# Fitting a nanobody to a DUF35 domain-containing protein

The starting design is a 113-residue nanobody that rests its CDR1 and CDR2 loops against the strands of its target, a DUF35 domain-containing protein from Alphaproteobacteria. All structures and binding outcomes here come from computational prediction, and none is measured.

Target sequence: MKEQQSFAPEFEHFYDYARQGELRFPKCESCGRFHWYPMKRCPHCRSEKIGWGQVRRNGTLFSWTVVRHAFDPAFADRLPYMVGLVEFDDAPGVRFVTNLTGADAEAVHIGMELEPVFAASNDPHPLVTFRPARAVDRA

Starting nanobody sequence: QVQLQESGGGLVQPGGSLRLSCAASGTLFGLIFMGWYRQAPGKERELVASIILQGLLYYAESVEGRFTISRDNVKNTLYLQMNSLKPEDTAMYYCRDELSGSWGQGTQVTVSS

Modelled complex:
């Protein structure tokens, strides 16, 4: 039996762009500042005129952790085991939380350049994940 | 130290509504892996709803369409809107920060005619 829903409604535009291979974050049309998460009113100037600014450059790892604890069995097969906060030069102020893939924990470091990985168009879990922008070093 | 405190429980008639809140502090990454659980007397604690990462949602089959989980990352507060309540929804309701494993103290919901 399926118990999963796709996503909260305030993320609709985020995922619409992600399905097109575009990474966009809320950007206030009044003050020009980005923010994360999606919300009705700009946290900087309170304007309700919120657009969606595209990020075209890779991100940088700000912070990360490894999930090693046994969660409730309902989560065990669905949780990412490496979670990071990613920031972007062309979307200042955004710290995007997501699953980190494509590297072992030993190869990951703060400041690492990361590129987005978009879910397949038919994927019911449209999570945008990040991976190292360059192949990680192998001895 | 993660601290979670639930509120908004109470006594309600079948078909009624309640909104639970969970005020959080001390979270490392904000409300990125949050869940609502419930435990009826003599039963095991069960997951009711979760919201993770980029707003991905999960609902138990028994509550889908009736309950809505949401979060306010500015106020650091998790919510559970419970509509069309039934006697079988009677339980102690807990929020949980799945990343740290921390639990709240719980808030009682009683659905009775």
């Amino acid at each position: 039996m399926k118990e999963q829903q796709s996503f909260a409604p305030e993320f609709e535009h985020f995922y619409d762009y992600a399905r097109q291979g575009e990474l966009r974050f809320p950007k206030c049309e009044s003050c020009g500042r980005f923010h994360w998460y999606p919300m009705k009113r700009c946290p900087h100037c309170r304007s309700e005129k919120i657009g969606w600014g595209q990020v075209r450059r890779n991100g940088t790892l700000f912070s990360w952790t490894v999930v090693r604890h046994a969660f409730d069995p309902a989560f065990a097969d669905r949780l990412p085991y490496m979670v990071g906060l990613v920031e972007f030069d062309d979307a200042p102020g955004v710290r995007f939380v997501t699953n980190l893939t494509g590297a072992d924990a030993e190869a990951v470091h703060i400041g690492m350049e990361l590129e987005p990985v978009f879910a397949a168009s038919n994927d019911p879990h449209p999570l945008v994940t990040f991976r190292p922008a360059r192949a990680v070093d192998r001895a | 130290q993660v601290q979670l405190q639930e509120s908004g429980g109470g006594l309600v008639q079948p078909g009624g509504s309640l909104r639970l809140s969970c005020a959080a502090s001390g979270t490392l990454f904000g409300l990125i892996f949050m869940g609502w659980y419930r435990q009826a007397p003599g039963k095991e604690r069960e997951l009711v709803a979760s919201i993770i990462l980029q707003g991905l949602l999960y609902y138990a089959e028994s509550v889908e369409g009736r309950f809505t989980i949401s979060r306010d990352n500015v106020k650091n507060t998790l919510y559970l809107q419970m509509n069309s309540l039934k006697p079988e929804d009677t339980a102690m309701y807990y929020c949980r920060d799945e990343l740290s494993g921390s639990w709240g103290q719980g808030t009682q919901v009683t659905v009775s005619s």

Numbering is sequential along each chain and follows no antibody scheme. In CDR1, binder F29, I32 and F33 cover a largely nonpolar surface that includes target W64, V83, L85 and V97. In CDR2, binder Q54 reaches among target F14, F96, L127 and V128, while binder G55 and L57 lie beside the target's N-terminal strand. From CDR3, binder E98 touches target F71.

Each candidate is made from the current lead, the best design so far, and compared with it.

## CDR1 against the target's strands

The first candidate changes I to R at position 32, where the isoleucine rests on target V97. With this change, the modelled complex appears far less stable than that of the current lead, and the change is dropped. No reliable pose emerges. A likely reason is that a long, charged side chain is costly to bury against a nonpolar patch.

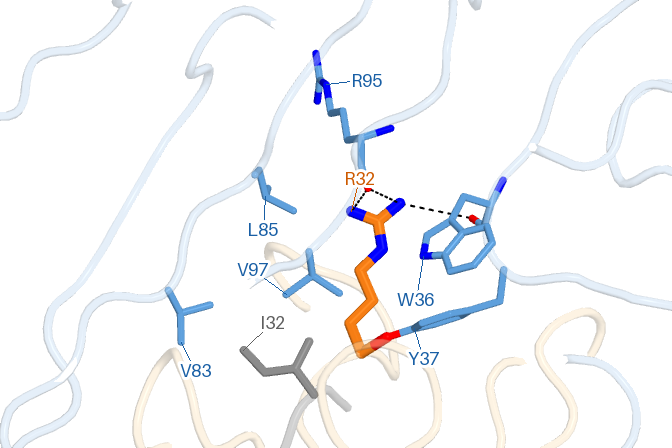
I to R at position 32, with the old side chain in gray, the new one in orange, and target residues including V83, R95 and V97 in blue. Dashes in these pictures mark polar contacts in a single prediction; a bond that most other predictions lack is treated as absent in the text.

The next candidate changes I to L at position 32, again replacing the contact with target V97. This leaves predicted affinity about where it was, so isoleucine stays. Leucine also rests on target V97, and binder L53 picks up target F75. The site seems to tolerate a different shape if the side chain remains aliphatic.

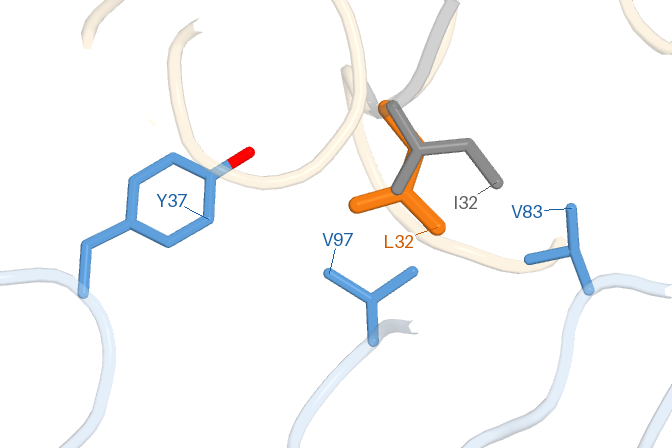
I to L at position 32, beside target Y37, V83 and V97.

## CDR2 and the N-terminal strand

Another candidate changes Q to E at position 54. The glutamine sits among target F14, F96, L127 and V128. It hydrogen-bonds to target T98 and the backbone of V97 and V128, while its own backbone bonds to target Y15. According to the prediction, the change makes the binder worse at holding the target, and it is not kept.

The pose shifts, leaving the glutamate against target P126, and the backbone bond between binder G55 and target A8 disappears. Glutamate cannot donate hydrogen bonds to backbone carbonyls as an amide can, which probably explains the loss.

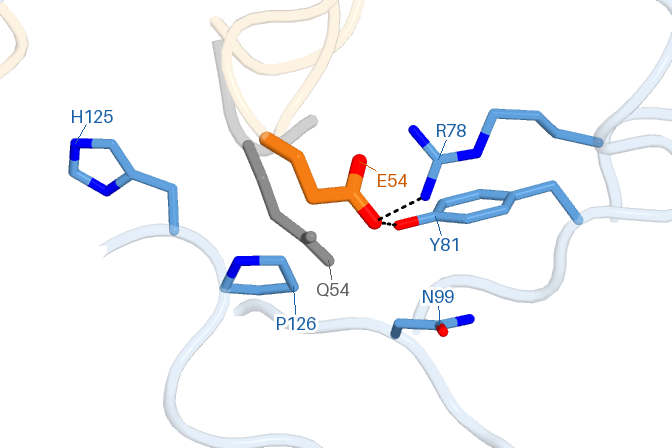
Q to E at position 54, with the old binder laid onto the new pose, near target N99, H125 and P126.

Farther along CDR2 comes L to F at position 57, where the leucine lies against target F7 and A8. Computed binding strength is far lower than for the current lead, so leucine stays. Phenylalanine keeps those contacts and adds a backbone hydrogen bond with target S6. Elsewhere, binder L53 loses target L127 and binder E98 loses target F71, although other contacts form. The ring may be too bulky here, but the contacts do not clearly explain so large a loss.

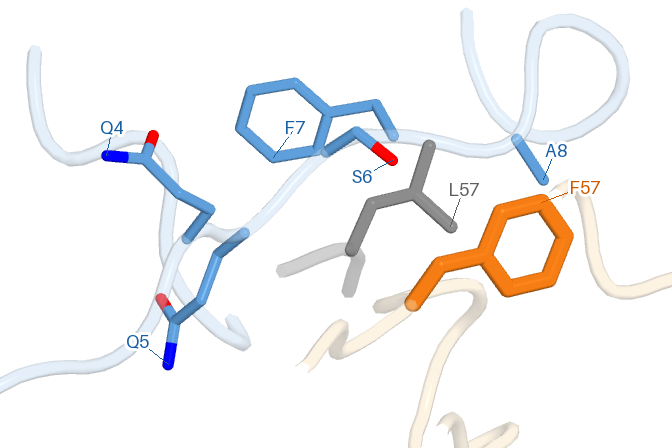
L to F at position 57, alongside target S6, F7 and A8.

The following candidate combines F to I at position 29, G to Y at position 55, L to P at position 56 and Y to T at position 58. Binder F29 covers target S63, W64, T65 and L85, and binder G55 pairs its backbone with target A8. Binder L56 touches target L127, and binder Y58 touches target E3 and R78.

The predicted outcome is a large loss of affinity, and the set is discarded. The binder's placement is uncertain. Losing aromatic surface or distorting the CDR2 backbone could each matter, but no single change can be blamed.

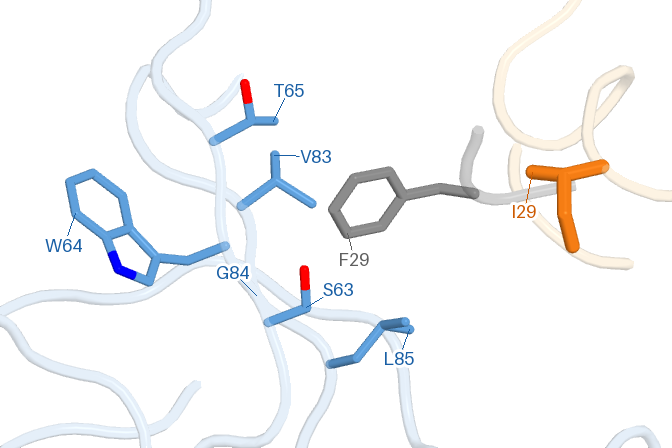
F to I at position 29, with the variant laid onto the earlier design's pose, near target W64, T65 and L85.

## The target loop around F71

At the base of CDR3, a candidate changes R to I at position 96. The arginine only grazes target F71 and D72. Set against the current lead, this variant ranks higher for predicted binding and takes its place. Isoleucine settles against target F71, and binder Y37, L47 and S50 gain contact with the same ring. Replacing a charged side chain with a compact hydrocarbon probably gives that ring a more suitable nonpolar seat.

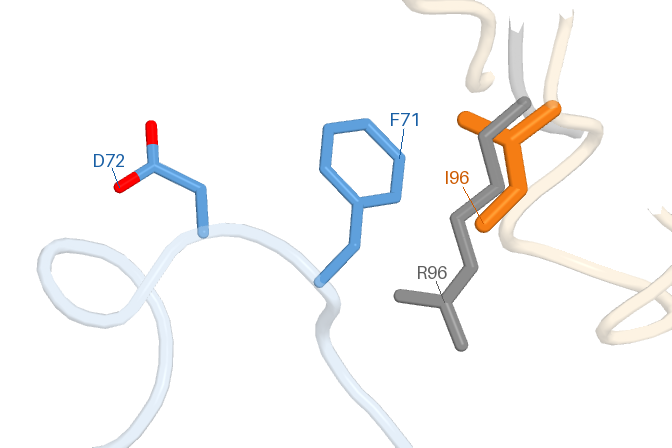
R to I at position 96, next to target F71 and D72.

## The pocket by F14 and the surfaces facing CDR1

With binder I96 carried forward, the next change is Q to W at position 54. The glutamine retains its hydrogen bonds in a pocket lined by target F11, F14, F96, L127 and V128. Carrying tryptophan, the complex is predicted to be much less stable, so glutamine stays. No dependable pose is found. Despite the aromatic lining, tryptophan is probably too large and cannot reproduce the amide's hydrogen bonds.

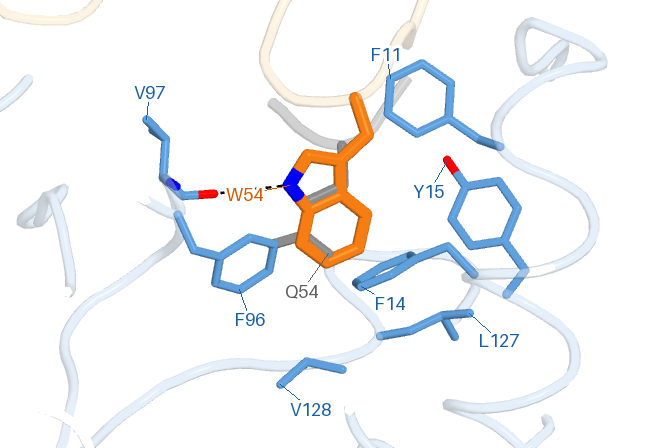
Q to W at position 54, among target F11, F14, Y15, F96 and V128.

A further candidate changes G to I at position 35, a CDR1 glycine with only marginal contact to target F71. The change has essentially no effect on computed affinity and is not adopted. Isoleucine reaches target F71 and D72, and binder W103 also meets the ring, but binder L47 and S50 lose it. The added bulk seems to exchange one packing arrangement for another of similar worth.

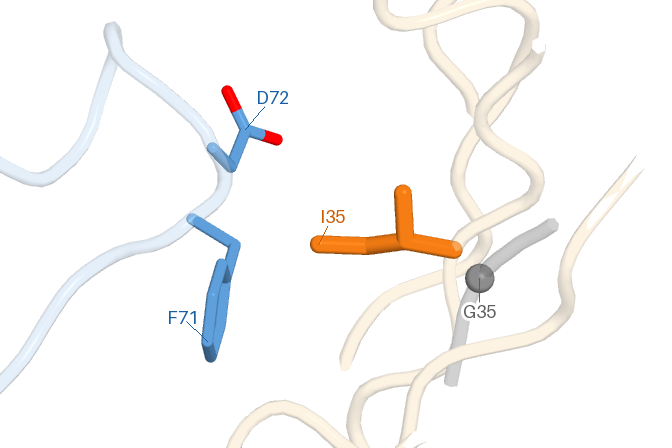
G to I at position 35, facing target F71 and D72.

Also in CDR1 is the change of G to M at position 30, where the glycine has no consistent target contact. The prediction makes this binder better at holding the target, and it becomes the current lead. Methionine lies against target W36, Y37 and V97, and the backbone of binder L53 gains a hydrogen bond to target Y37. A flexible nonpolar side chain plausibly fills unused space, outweighing some lost packing on target F71 and T98.

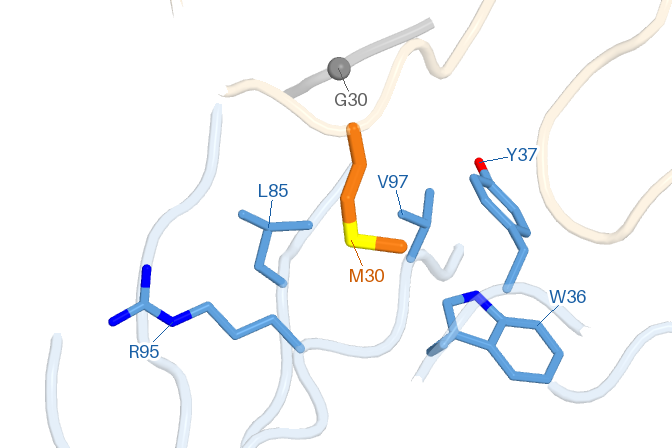
G to M at position 30, with target W36, Y37 and V97.

## The edges of the interface

The current lead now carries M30 and I96. The next candidate changes Y to E at position 59, a CDR2 residue with no lasting contact to the target. Modelled binding strength is lower than for the current lead, which is retained. Glutamate finds no steady partner either, so the contacts do not explain the result.

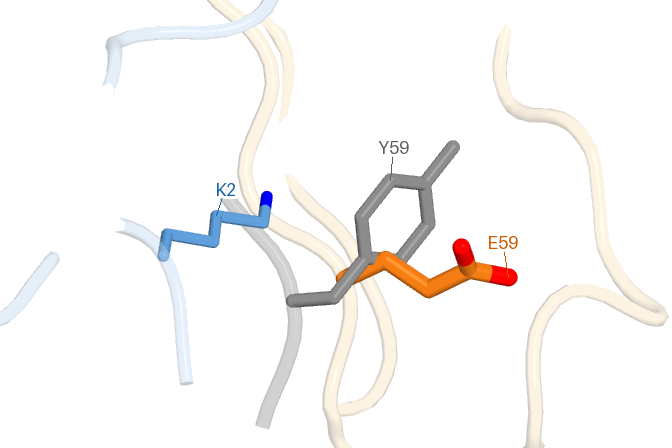
Y to E at position 59, shown with target K2.

In CDR1, a candidate changes L to D at position 28, where the leucine likewise makes no regular target contact. A loss of affinity is predicted, and leucine stays. Aspartate just brushes target F62, S63 and L85. Binder F29 gains contact with target S63 and W64, but binder L53 loses its hydrogen bond to target Y37. An unpaired charge beside a mostly nonpolar surface may be the cost.

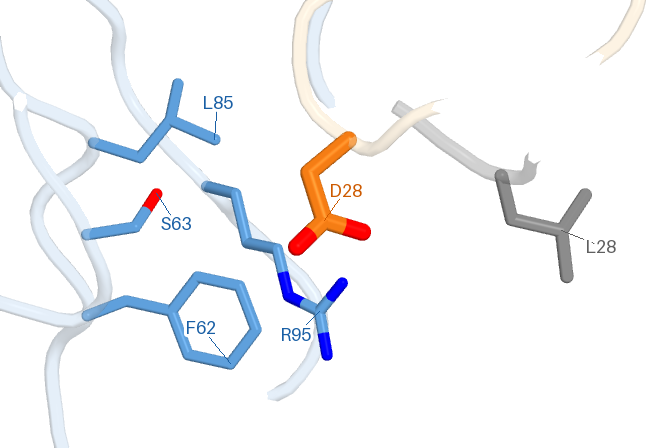
L to D at position 28, with the old binder laid onto the new pose, near target F62, S63, L85 and R95.

## Along CDR2 and its neighbours

One candidate joins Q to W at position 54, L to S at position 57, Y to S at position 58 and E to V at position 98. In the current lead, binder Q54 is hydrogen-bonded in its pocket, and binder L57 runs along target S6, F7 and A8. Binder Y58 skims target D72, and binder E98 leans on target F71.

Compared with the current lead, the variant ranks far lower for predicted binding and is set aside. It has no trustworthy pose. Tryptophan at position 54 could be sufficient, given its earlier effect alone, but the contributions cannot be separated here.

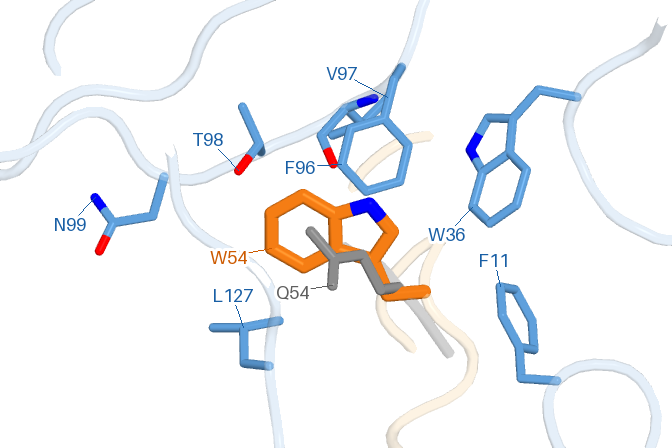
Q to W at position 54, with the variant laid onto the earlier design's pose, near target F11, F96, T98 and L127.

Next is Y to K at position 58, replacing the tyrosine that lightly touches target D72. The modelled complex appears far less stable, and the current lead stands. Lysine forms a salt bridge with target D72, and binder Q54 gains a hydrogen bond to target T98. However, binder F33, L53 and V74 lose contacts with target V67, Y37 and M39, respectively. In this setting, the charge pair apparently fails to repay those losses.

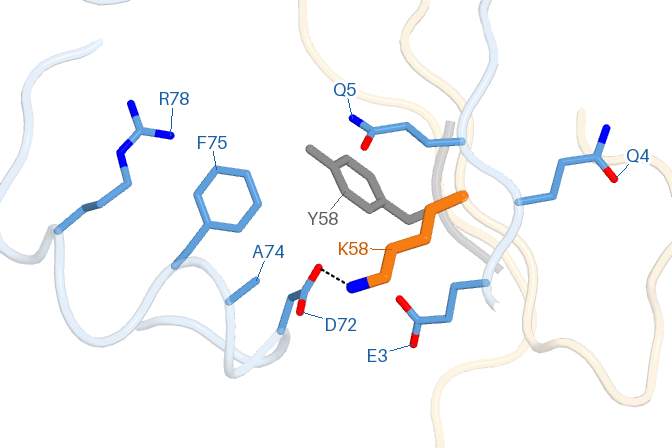
Y to K at position 58, with target E3, D72, F75 and R78.

Another candidate changes L to V at position 56, where the leucine lies on target L127. This lowers the expected affinity, so the current lead is unchanged. Valine still reaches target L127, while binder F33 loses target V67. The shorter side chain may fit less closely in this pose, although the contacts offer little explanation.

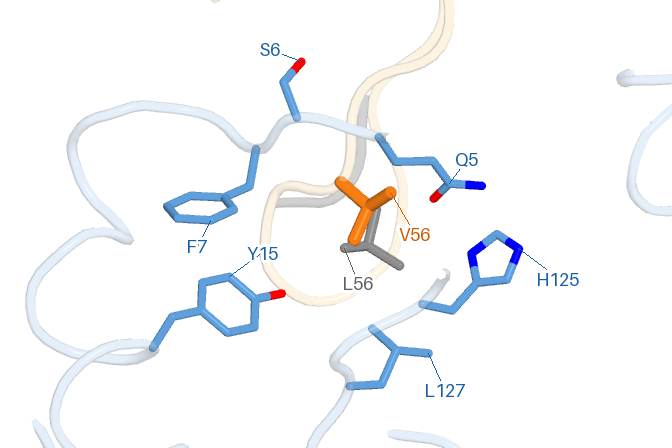
L to V at position 56, near target Q5, H125 and L127.

Nearby, a candidate changes L to P at position 53. The leucine touches target V83, and its backbone hydrogen-bonds to target Y37. The binder is predicted to be far worse at holding the target, and leucine stays. No clear pose is obtained. Proline restricts the backbone and lacks an amide hydrogen, so it may distort the loop right beside binder Q54.

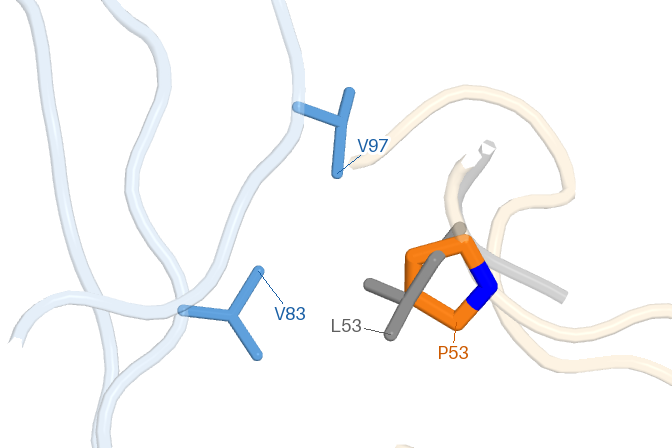
L to P at position 53, beside target V83 and V97.

The next candidate combines I to V at position 32, L to V at position 56, Y to K at position 58 and Y to E at position 59. Beforehand, binder I32 touches target V83 and V97, and binder L56 touches target L127. Binder Y58 grazes target D72, and binder Y59 has no steady partner. Predicted binding strength is higher than for the current lead, and all four changes are carried forward.

The pose shifts. Binder V32 keeps target V97, and binder V56 moves onto target Q5 and H125. Binder K58 forms salt bridges with target E3 and D72, while binder E59 pairs its backbone with target Q4. Each of the three CDR2 changes lowers predicted affinity alone, so their value appears to depend on context, perhaps on a pose that follows the target's N-terminal strand more closely. The gain cannot be assigned to any one change.

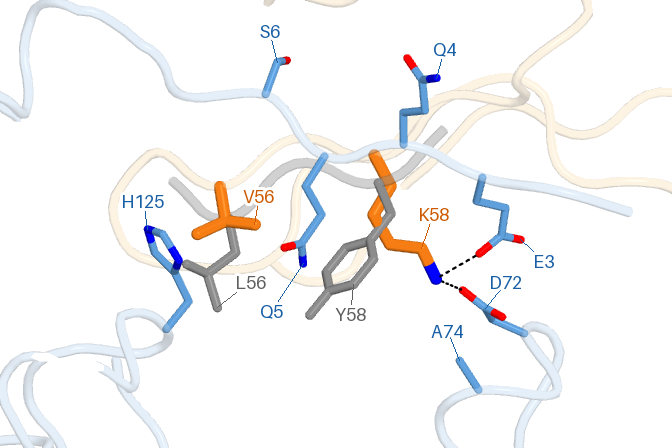
L to V at position 56 and Y to K at position 58, with target E3, Q4, Q5, D72 and H125.

## The whole interface

This last candidate is the best design overall. It carries M30, V32, V56, K58, E59 and I96, ranks far above the start for predicted binding, and has a confidently modelled interface.

Final nanobody sequence: QVQLQESGGGLVQPGGSLRLSCAASGTLFMLVFMGWYRQAPGKERELVASIILQGVLKEAESVEGRFTISRDNVKNTLYLQMNSLKPEDTAMYYCIDELSGSWGQGTQVTVSS

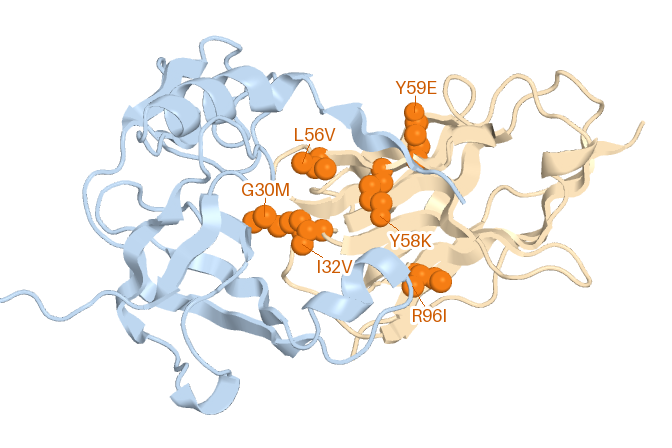
The whole final complex, with the target in pale blue, the binder in pale orange and the side chains that differ from the start as orange spheres.

The predictions favor nonpolar cover for the target's strands and adjoining loops. Binder F29 and F33 supply aromatic surface, methionine at position 30 reaches target W36 and V97, and position 32 suits an aliphatic side chain. Target F71 is better served by isoleucine than by arginine at binder position 96.

In CDR2, they favor leucine at positions 53 and 57 and glutamine at position 54, whose neutral amide can hydrogen-bond within the pocket. Binder G55, L57, E59 and E61 pair their backbones with target A8, S6, Q4 and K2, like a neighbouring antiparallel strand. Binder V56, K58 and E59 are favored only as a set, tested together with V32.

The predictions argue against making those CDR2 changes singly, and against placing aspartate at binder position 28 or arginine at 32. They also disfavor proline at 53, phenylalanine at 57, and an acidic or bulky replacement for the glutamine at 54.